Interviewer: The target is OPG175, a poxvirus Cu-Zn superoxide dismutase-like protein: MAVCIIDHDNIRGVIYFEPVHGKDKVLGSVIGLKSGTYSLIIHRYGDISQGCDSIGSPEIFIGNIFVNRYGVAYVYLDTDVNISTIIGKALSISKNDQRLACGVIGISYINEKIIHFLTINENGV

The starting nanobody, numbered sequentially along its chain, is: QVQLVESGGALVQPGGSLRLSCAASGFTISNAYMRWYRQAPGKEREWVAGILGIFDLMSYEDSVKGRFTISRDDARNTVYLQMNSLKPEDTAVYYCAKAPGPYSDDPFEYWGQGTQVTVSS

This is the structural model for those sequences.
């Protein structure tokens, strides 16, 4: 399992890449964005030394995320990406060719219980 | 039934500190997106801070960033707003709110009754 932490200005997020039998999952949450549609994109370098200016070219479009009127995105996507090939690269949250936030993709220490919490809200759905 | 009860509002001098509490019942805050809002007399209600319990993600409105800290106590099912370096413009009624969950049939945001914070110049 891979993870990307987003901590950029007021934008906070955690994005997991979970290997699953069938299609792999991209799941997590992001807060601090204006409502709307944003792109998750994997970039060539995991180099955030100059913020999002040092992460290099876009390589993989993961999918769109949707920020609701309360400023939160609950991320749940399928992906064909090979998780082992993206470790050490950067993930951006982008809109209109602007990279609004980014983070480095690392190996996660988290087990399956975190994934369970992402699929069940506090009211049992 | 979802209920939110704010407390801790008071009259304080500029530069002072105050901690607000929001006691929640009817749901578990550790999985919820909890928010603080404020409304000054004659102004629109504005968002102040939010905490998404699953991952402990916290975000702040620019004017309070660095002065206010949102936090939670899961054992007490309570959200806090620690307010430092208070200014007269922070004078408002402060409201705690629960945003709807991603999978809930309940689309409503829930609000407390509010607690008054007054920073006297």
């Amino acid at each position: 399992m891979a993870v990307c932490i987003i901590d950029h200005d007021n934008i906070r997020g955690v994005i997991y890449f979970e290997p699953v039998h069938g299609k792999d999952k991209v799941l997590g949450s992001v807060i601090g964005l204006k409502s709307g549609t944003y792109s998750l994109i994997i970039h060539r370098y995991g180099d955030i030394s100059q913020g999002c200016d040092s992460i290099g070219s876009p390589e993989i479009f993961i999918g769109n995320i949707f920020v609701n009127r309360y400023g939160v995105a609950y991320v749940y996507l399928d992906t064909d990406v090979n998780i082992s090939t993206i470790i050490g690269k950067a993930l951006s949250i982008s809109k209109n060719d602007q990279r609004l936030a980014c983070g480095v993709i690392g190996i996660s220490y988290i087990n399956e219980k975190i994934i369970h919490f992402l699929t069940i809200n506090e009211n049992g759905v | 039934q979802v209920q939110l009860v704010e407390s801790g509002g008071a009259l304080v001098q500029p530069g002072g500190s105050l901690r607000l509490s929001c006691a929640a019942s009817g749901f578990t805050i550790s999985n919820a997106y909890m928010r603080w809002y404020r409304q000054a007399p004659g102004k629109e209600r504005e968002w102040v801070a939010g905490i998404l319990g699953i991952f402990d993600l916290m975000s702040y409105e620019d004017s309070v960033k660095g002065r206010f800290t949102i936090s939670r106590d899961d054992a007490r099912n309570t959200v806090y707003l620690q307010m430092n370096s208070l200014k007269p413009e922070d004078t408002a009624v402060y409201y705690c709110a629960k945003a709807p969950g991603p999978y809930s049939d309940d689309p409503f945001e829930y609000w407390g009754q509010g607690t008054q914070v007054t920073v006297s110049s």

How does it sit?

Designer: Every structure and binding outcome here is predicted, not measured. In CDR2, L52, F55 and L57 cover target strands around V14, I31 and Y74, while I54 meets helical F117 and L118. CDR1 and CDR3 gather around target Y70, and framework residues hydrogen-bond to target N10.

Interviewer: In CDR3, P102 rests on target Y74 and N121, while P107 grazes R69 and Y70. Would a P102→G, P107→N variant be preferred?

Designer: Yes, it is predicted to bind better and becomes the parent. Neither new residue touches much, but binder Y103 gains hydrogen bonds to target S29 and the G28 backbone, plus packing against Y74. A looser loop may let it settle.

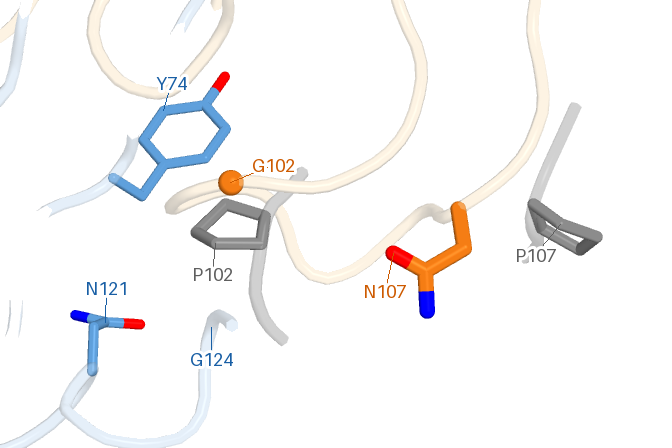
P102→G and P107→N, with old side chains gray, new ones orange, and target Y74, N121 and G124 blue. In every panel, a dashed line is a polar contact in that particular model; the text follows the consensus of the predictions, so the two can differ.

Interviewer: Binder P100 leans on target Y70, and Y103 makes those new bonds. Will modelled binding be less tight after P100→G and Y103→Q?

Designer: Yes, it is predicted to loosen. The pose shifts, G100 only skims Y70, and Q103 finds no lasting partner. Losing either ring could be responsible.

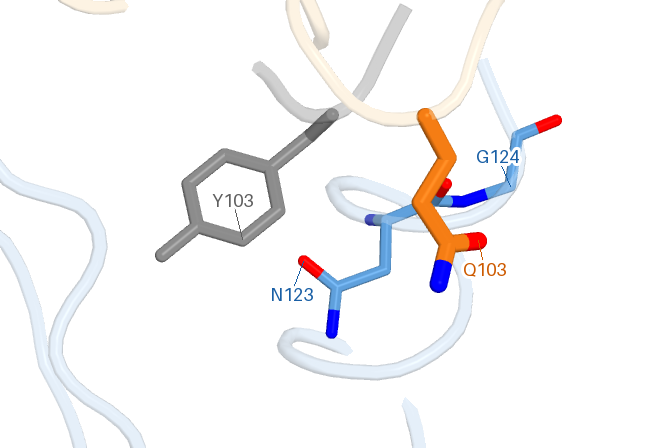
Y103→Q near target N123 and G124, with the parent overlaid on the new pose.

Interviewer: CDR1's Y33 contacts target I31, Y70 and V72. How would affinity compare with Y33→H?

Designer: Computed affinity is comparable, so the parent stays. Histidine keeps I31 and Y70, suggesting a smaller ring suffices.

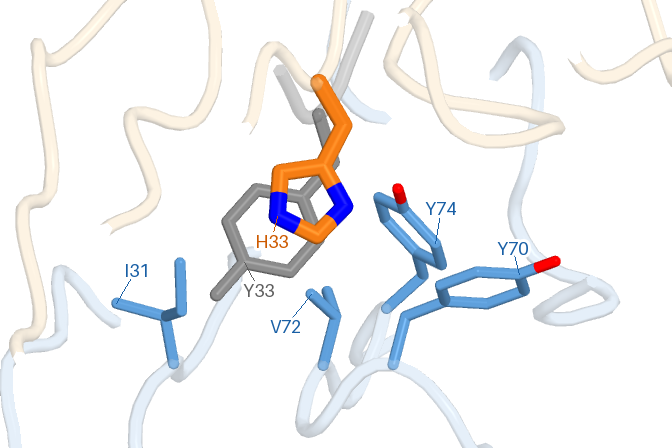
Y33→H beside target I31, Y70, V72 and Y74.

Interviewer: In CDR3, G101 brushes target Y74 and N107 has no stable contact. What would you expect from G101→E with N107→P?

Designer: Expect weaker binding, likely. Neither gains contacts, and binder Y103 loses both hydrogen bonds and its packing on target L118. Loop shape may matter for seating that tyrosine.

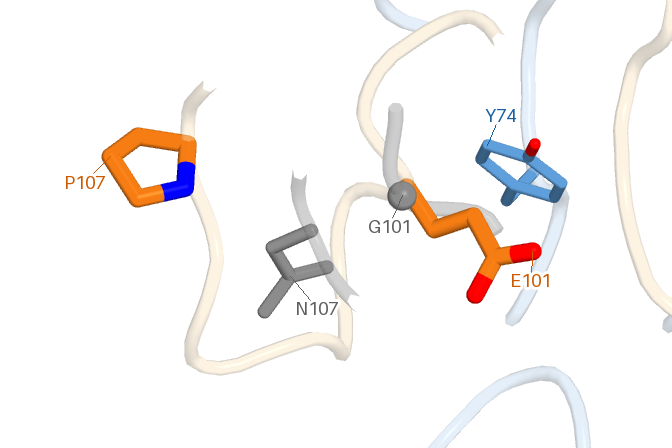
G101→E and N107→P with target Y74.

Interviewer: Binder L52 lies against target I31 and Y74. Would L52→S be preferred?

Designer: No, the parent is predicted to bind far better. The variant has no reliable placement, probably because small, polar serine cannot cover that hydrophobic patch.

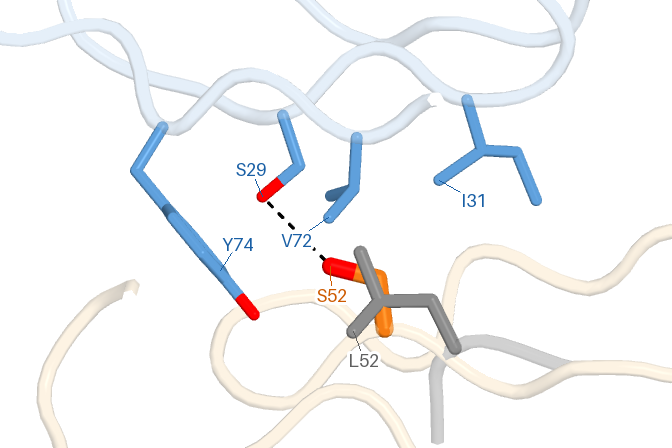
L52→S beside target S29, I31, V72 and Y74.

Interviewer: Binder F55 covers target V14, Y16, G28, S29 and L118, while Y103 packs against Y74, F117 and L118. Will F55→E with Y103→R loosen the modelled grip?

Designer: Yes, predicted binding is less tight. E55 touches target V14 and F117, while R103 moves to T119 and I120, bonding to the T119 backbone. Charges may suit these largely nonpolar sites poorly.

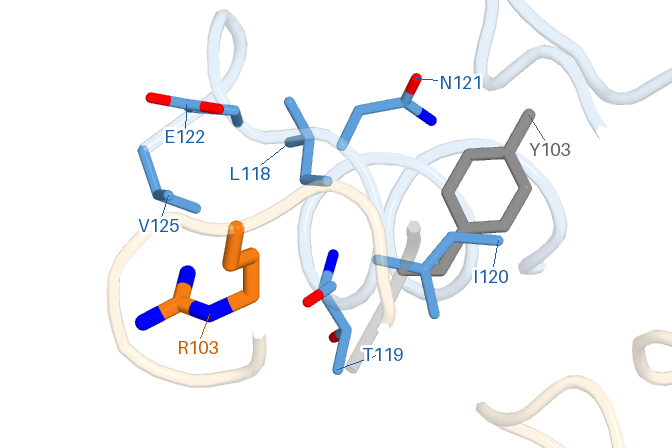
Y103→R near target L118, T119 and I120, with the parent overlaid on the new pose.

Interviewer: Binder I54 touches target F117, and P100 touches Y70. Imagine I54→Y with P100→W. How does affinity compare?

Designer: It is computed to be far lower, with no dependable pose. Either larger ring might crowd the interface.

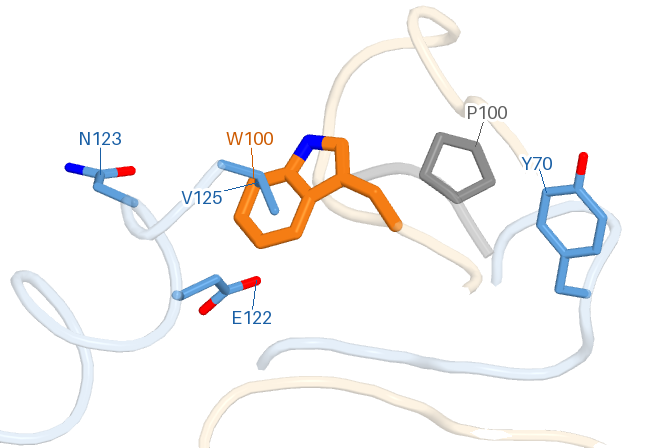
P100→W near target Y70, E122, N123 and V125.

Interviewer: What about P100→G with Y103→N, replacing the proline on target Y70 and the tyrosine bonded to G28 and S29?

Designer: Expect much weaker binding. The pose shifts, G100 makes only glancing contact, and N103 bonds to the target's Y74 backbone. New hydrogen bonds apparently cannot replace the original arrangement.

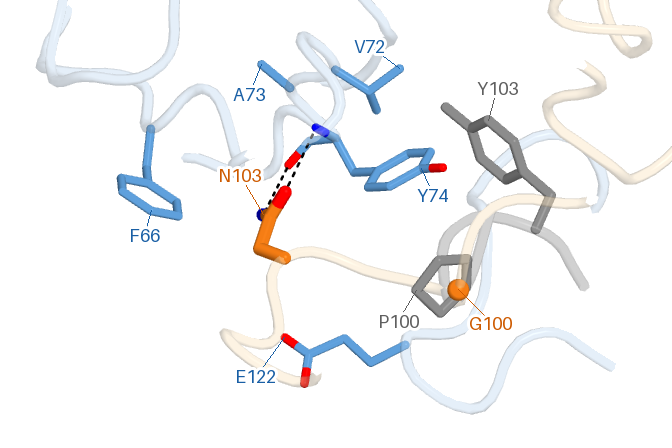
Y103→N and P100→G near target V72, A73 and Y74, with the parent overlaid on the new pose.

Interviewer: CDR1's R35 packs against target Y70, as P100 does, and bonds to its backbone. Would R35→K with P100→G be preferred?

Designer: No, the prediction strongly favors the parent. K35 keeps the bond, but packing around target Y70 thins and binder Y103 loses its bonds to G28 and S29. The recurring P100→G is suspect, though not isolated.

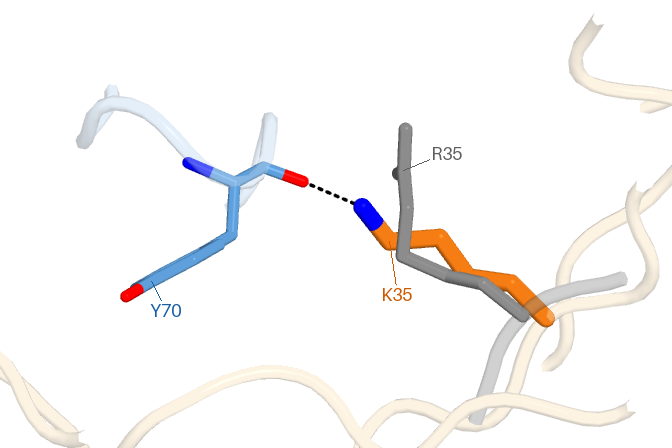
R35→K beside target Y70.

Interviewer: CDR1's N31 touches target F117, and binder F55 covers the V14 patch. Will N31→I with F55→S bind less tightly in the model?

Designer: Yes, far less tightly, as modelled. The new isoleucine keeps F117, but S55 scarcely reaches V14. Lost hydrophobic cover is the likelier cause.

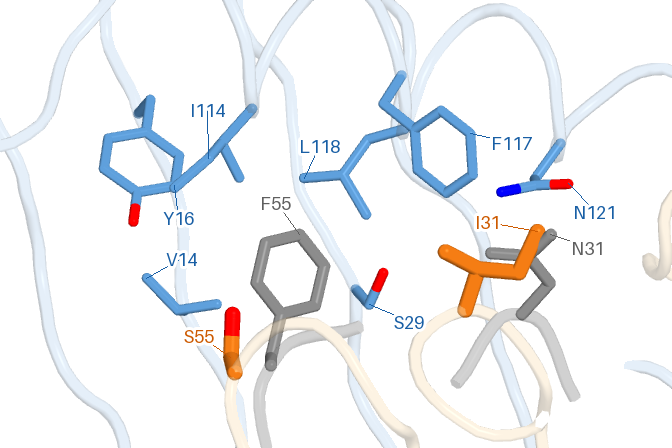
F55→S and N31→I with target V14, Y16, F117 and L118.

Interviewer: CDR2's S59 bonds to the target's N10 backbone and touches I31. How would affinity compare with S59→R plus N31→D, at the F117 contact?

Designer: Predicted affinity is far lower, and no convincing pose emerges. Arginine may not fit, or aspartate may be poorly tolerated against a nonpolar ring.

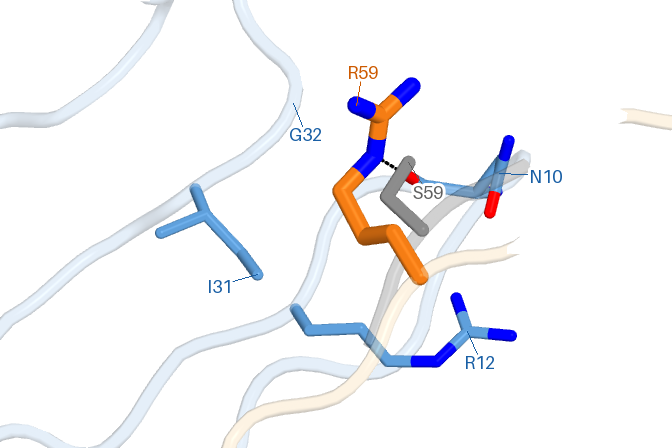
S59→R beside target N10, R12, I31 and G32.

Interviewer: What would you expect from I54→L with F55→G, where the binder meets target F117 and the V14 patch?

Designer: Expect much weaker binding, with placement uncertain. Removing the side chain at 55 plausibly leaves a gap, though leucine could contribute.

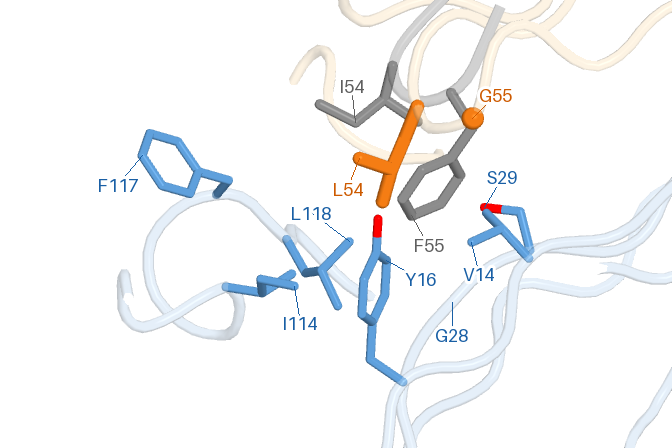
F55→G and I54→L near target V14, Y16, F117 and L118.

Interviewer: Would R35→G with F55→M be preferred, changing the contacts with target Y70 and that same patch?

Designer: Yes, it is predicted to bind better and becomes the parent. G35 makes no lasting contact, while M55 keeps target V14 and L118. Methionine probably preserves enough hydrophobic cover, but the contacts don't explain the gain.

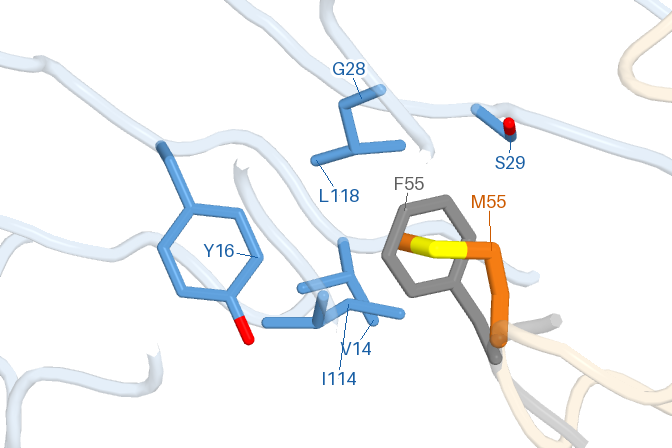
F55→M among target V14, Y16, S29 and L118.

Interviewer: Binder S59 still meets target N10 and I31. Will S59→T loosen computed binding?

Designer: No, it is predicted to tighten, making this the parent. Threonine keeps the same bond and packing; its extra methyl may fill the space more snugly.

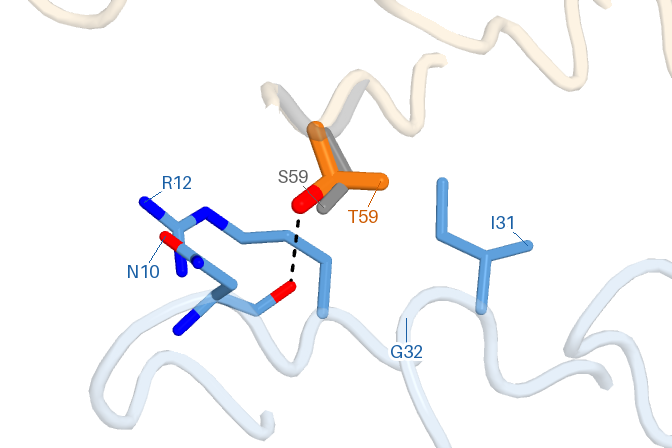
S59→T beside target N10, R12, I31 and G32.

Interviewer: Binder L57 lies across target R12, G13, S29 and I31. Imagine L57→I with T59→L, replacing that N10-bonded threonine. How does affinity compare?

Designer: It is modelled as far lower, without a trustworthy pose. Leucine lacks the hydroxyl at 59, and isoleucine's branching might fit poorly at 57.

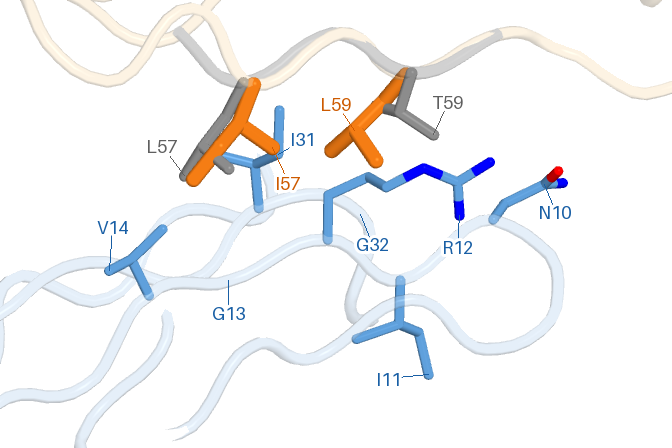
L57→I and T59→L near target N10, R12 and I31, with the variant overlaid on the parent's pose.

Interviewer: Binder M55 touches target V14 and L118. What would you expect from M55→F?

Designer: Expect roughly unchanged binding, so methionine stays. Phenylalanine regains target Y16, G28 and S29, but binder L52 loses Y74 and L57 loses S29. The tie suggests R35→G drove the earlier gain.

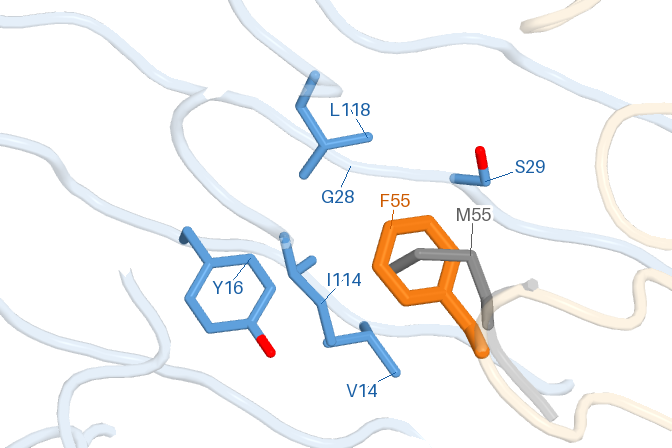
M55→F among target V14, Y16, G28, S29 and L118.

Interviewer: Binder Y33 covers target I31, Y70 and V72, while Y103 bridges S29, Y74 and the helix. Would Y33→K with Y103→L be preferred?

Designer: No, the parent is predicted to bind far better, and the variant cannot be placed reliably. Lysine brings charge to a hydrophobic patch and leucine lacks tyrosine's hydroxyl; either could hurt.

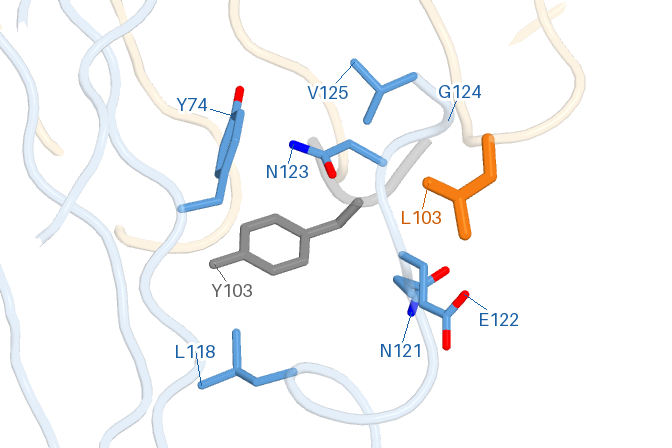
Y103→L near target Y74, L118 and N121, with the variant overlaid on the parent's pose.

Interviewer: Which design comes out best?

Designer: The one carrying R35→G, F55→M, S59→T, P102→G and P107→N, predicted to bind far better than the start, with a confidently modelled interface: QVQLVESGGALVQPGGSLRLSCAASGFTISNAYMGWYRQAPGKEREWVAGILGIMDLMTYEDSVKGRFTISRDDARNTVYLQMNSLKPEDTAVYYCAKAPGGYSDDNFEYWGQGTQVTVSS

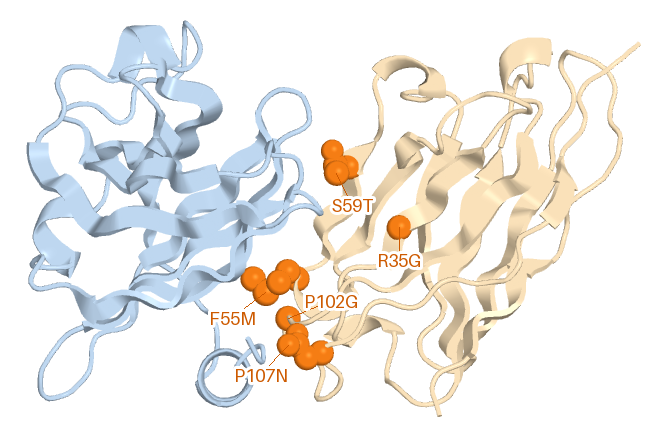
The final complex, with the target pale blue, the binder pale orange and changed side chains as orange spheres.

Interviewer: What does this target want from a binder?

Designer: The predictions favor a hydrophobic CDR2 over its strands and helix: L52, I54, L57, and methionine or phenylalanine at 55. Threonine suits 59, bonding to target N10 alongside framework Y60, D62 and K65. Around target Y70, they favor tyrosine or histidine at 33, probably P100, and apparently glycine at 35, while binder E109 pairs with target R69. In CDR3, they favor Y103 bonded to target G28 and S29, in a loop with G101, G102 and N107.

They argue against serine at 52 and, less certainly because those changes come paired, against replacing Y103, tiny or charged residues at 55, lysine at 33, and bulky ones at 54, 59 or 100.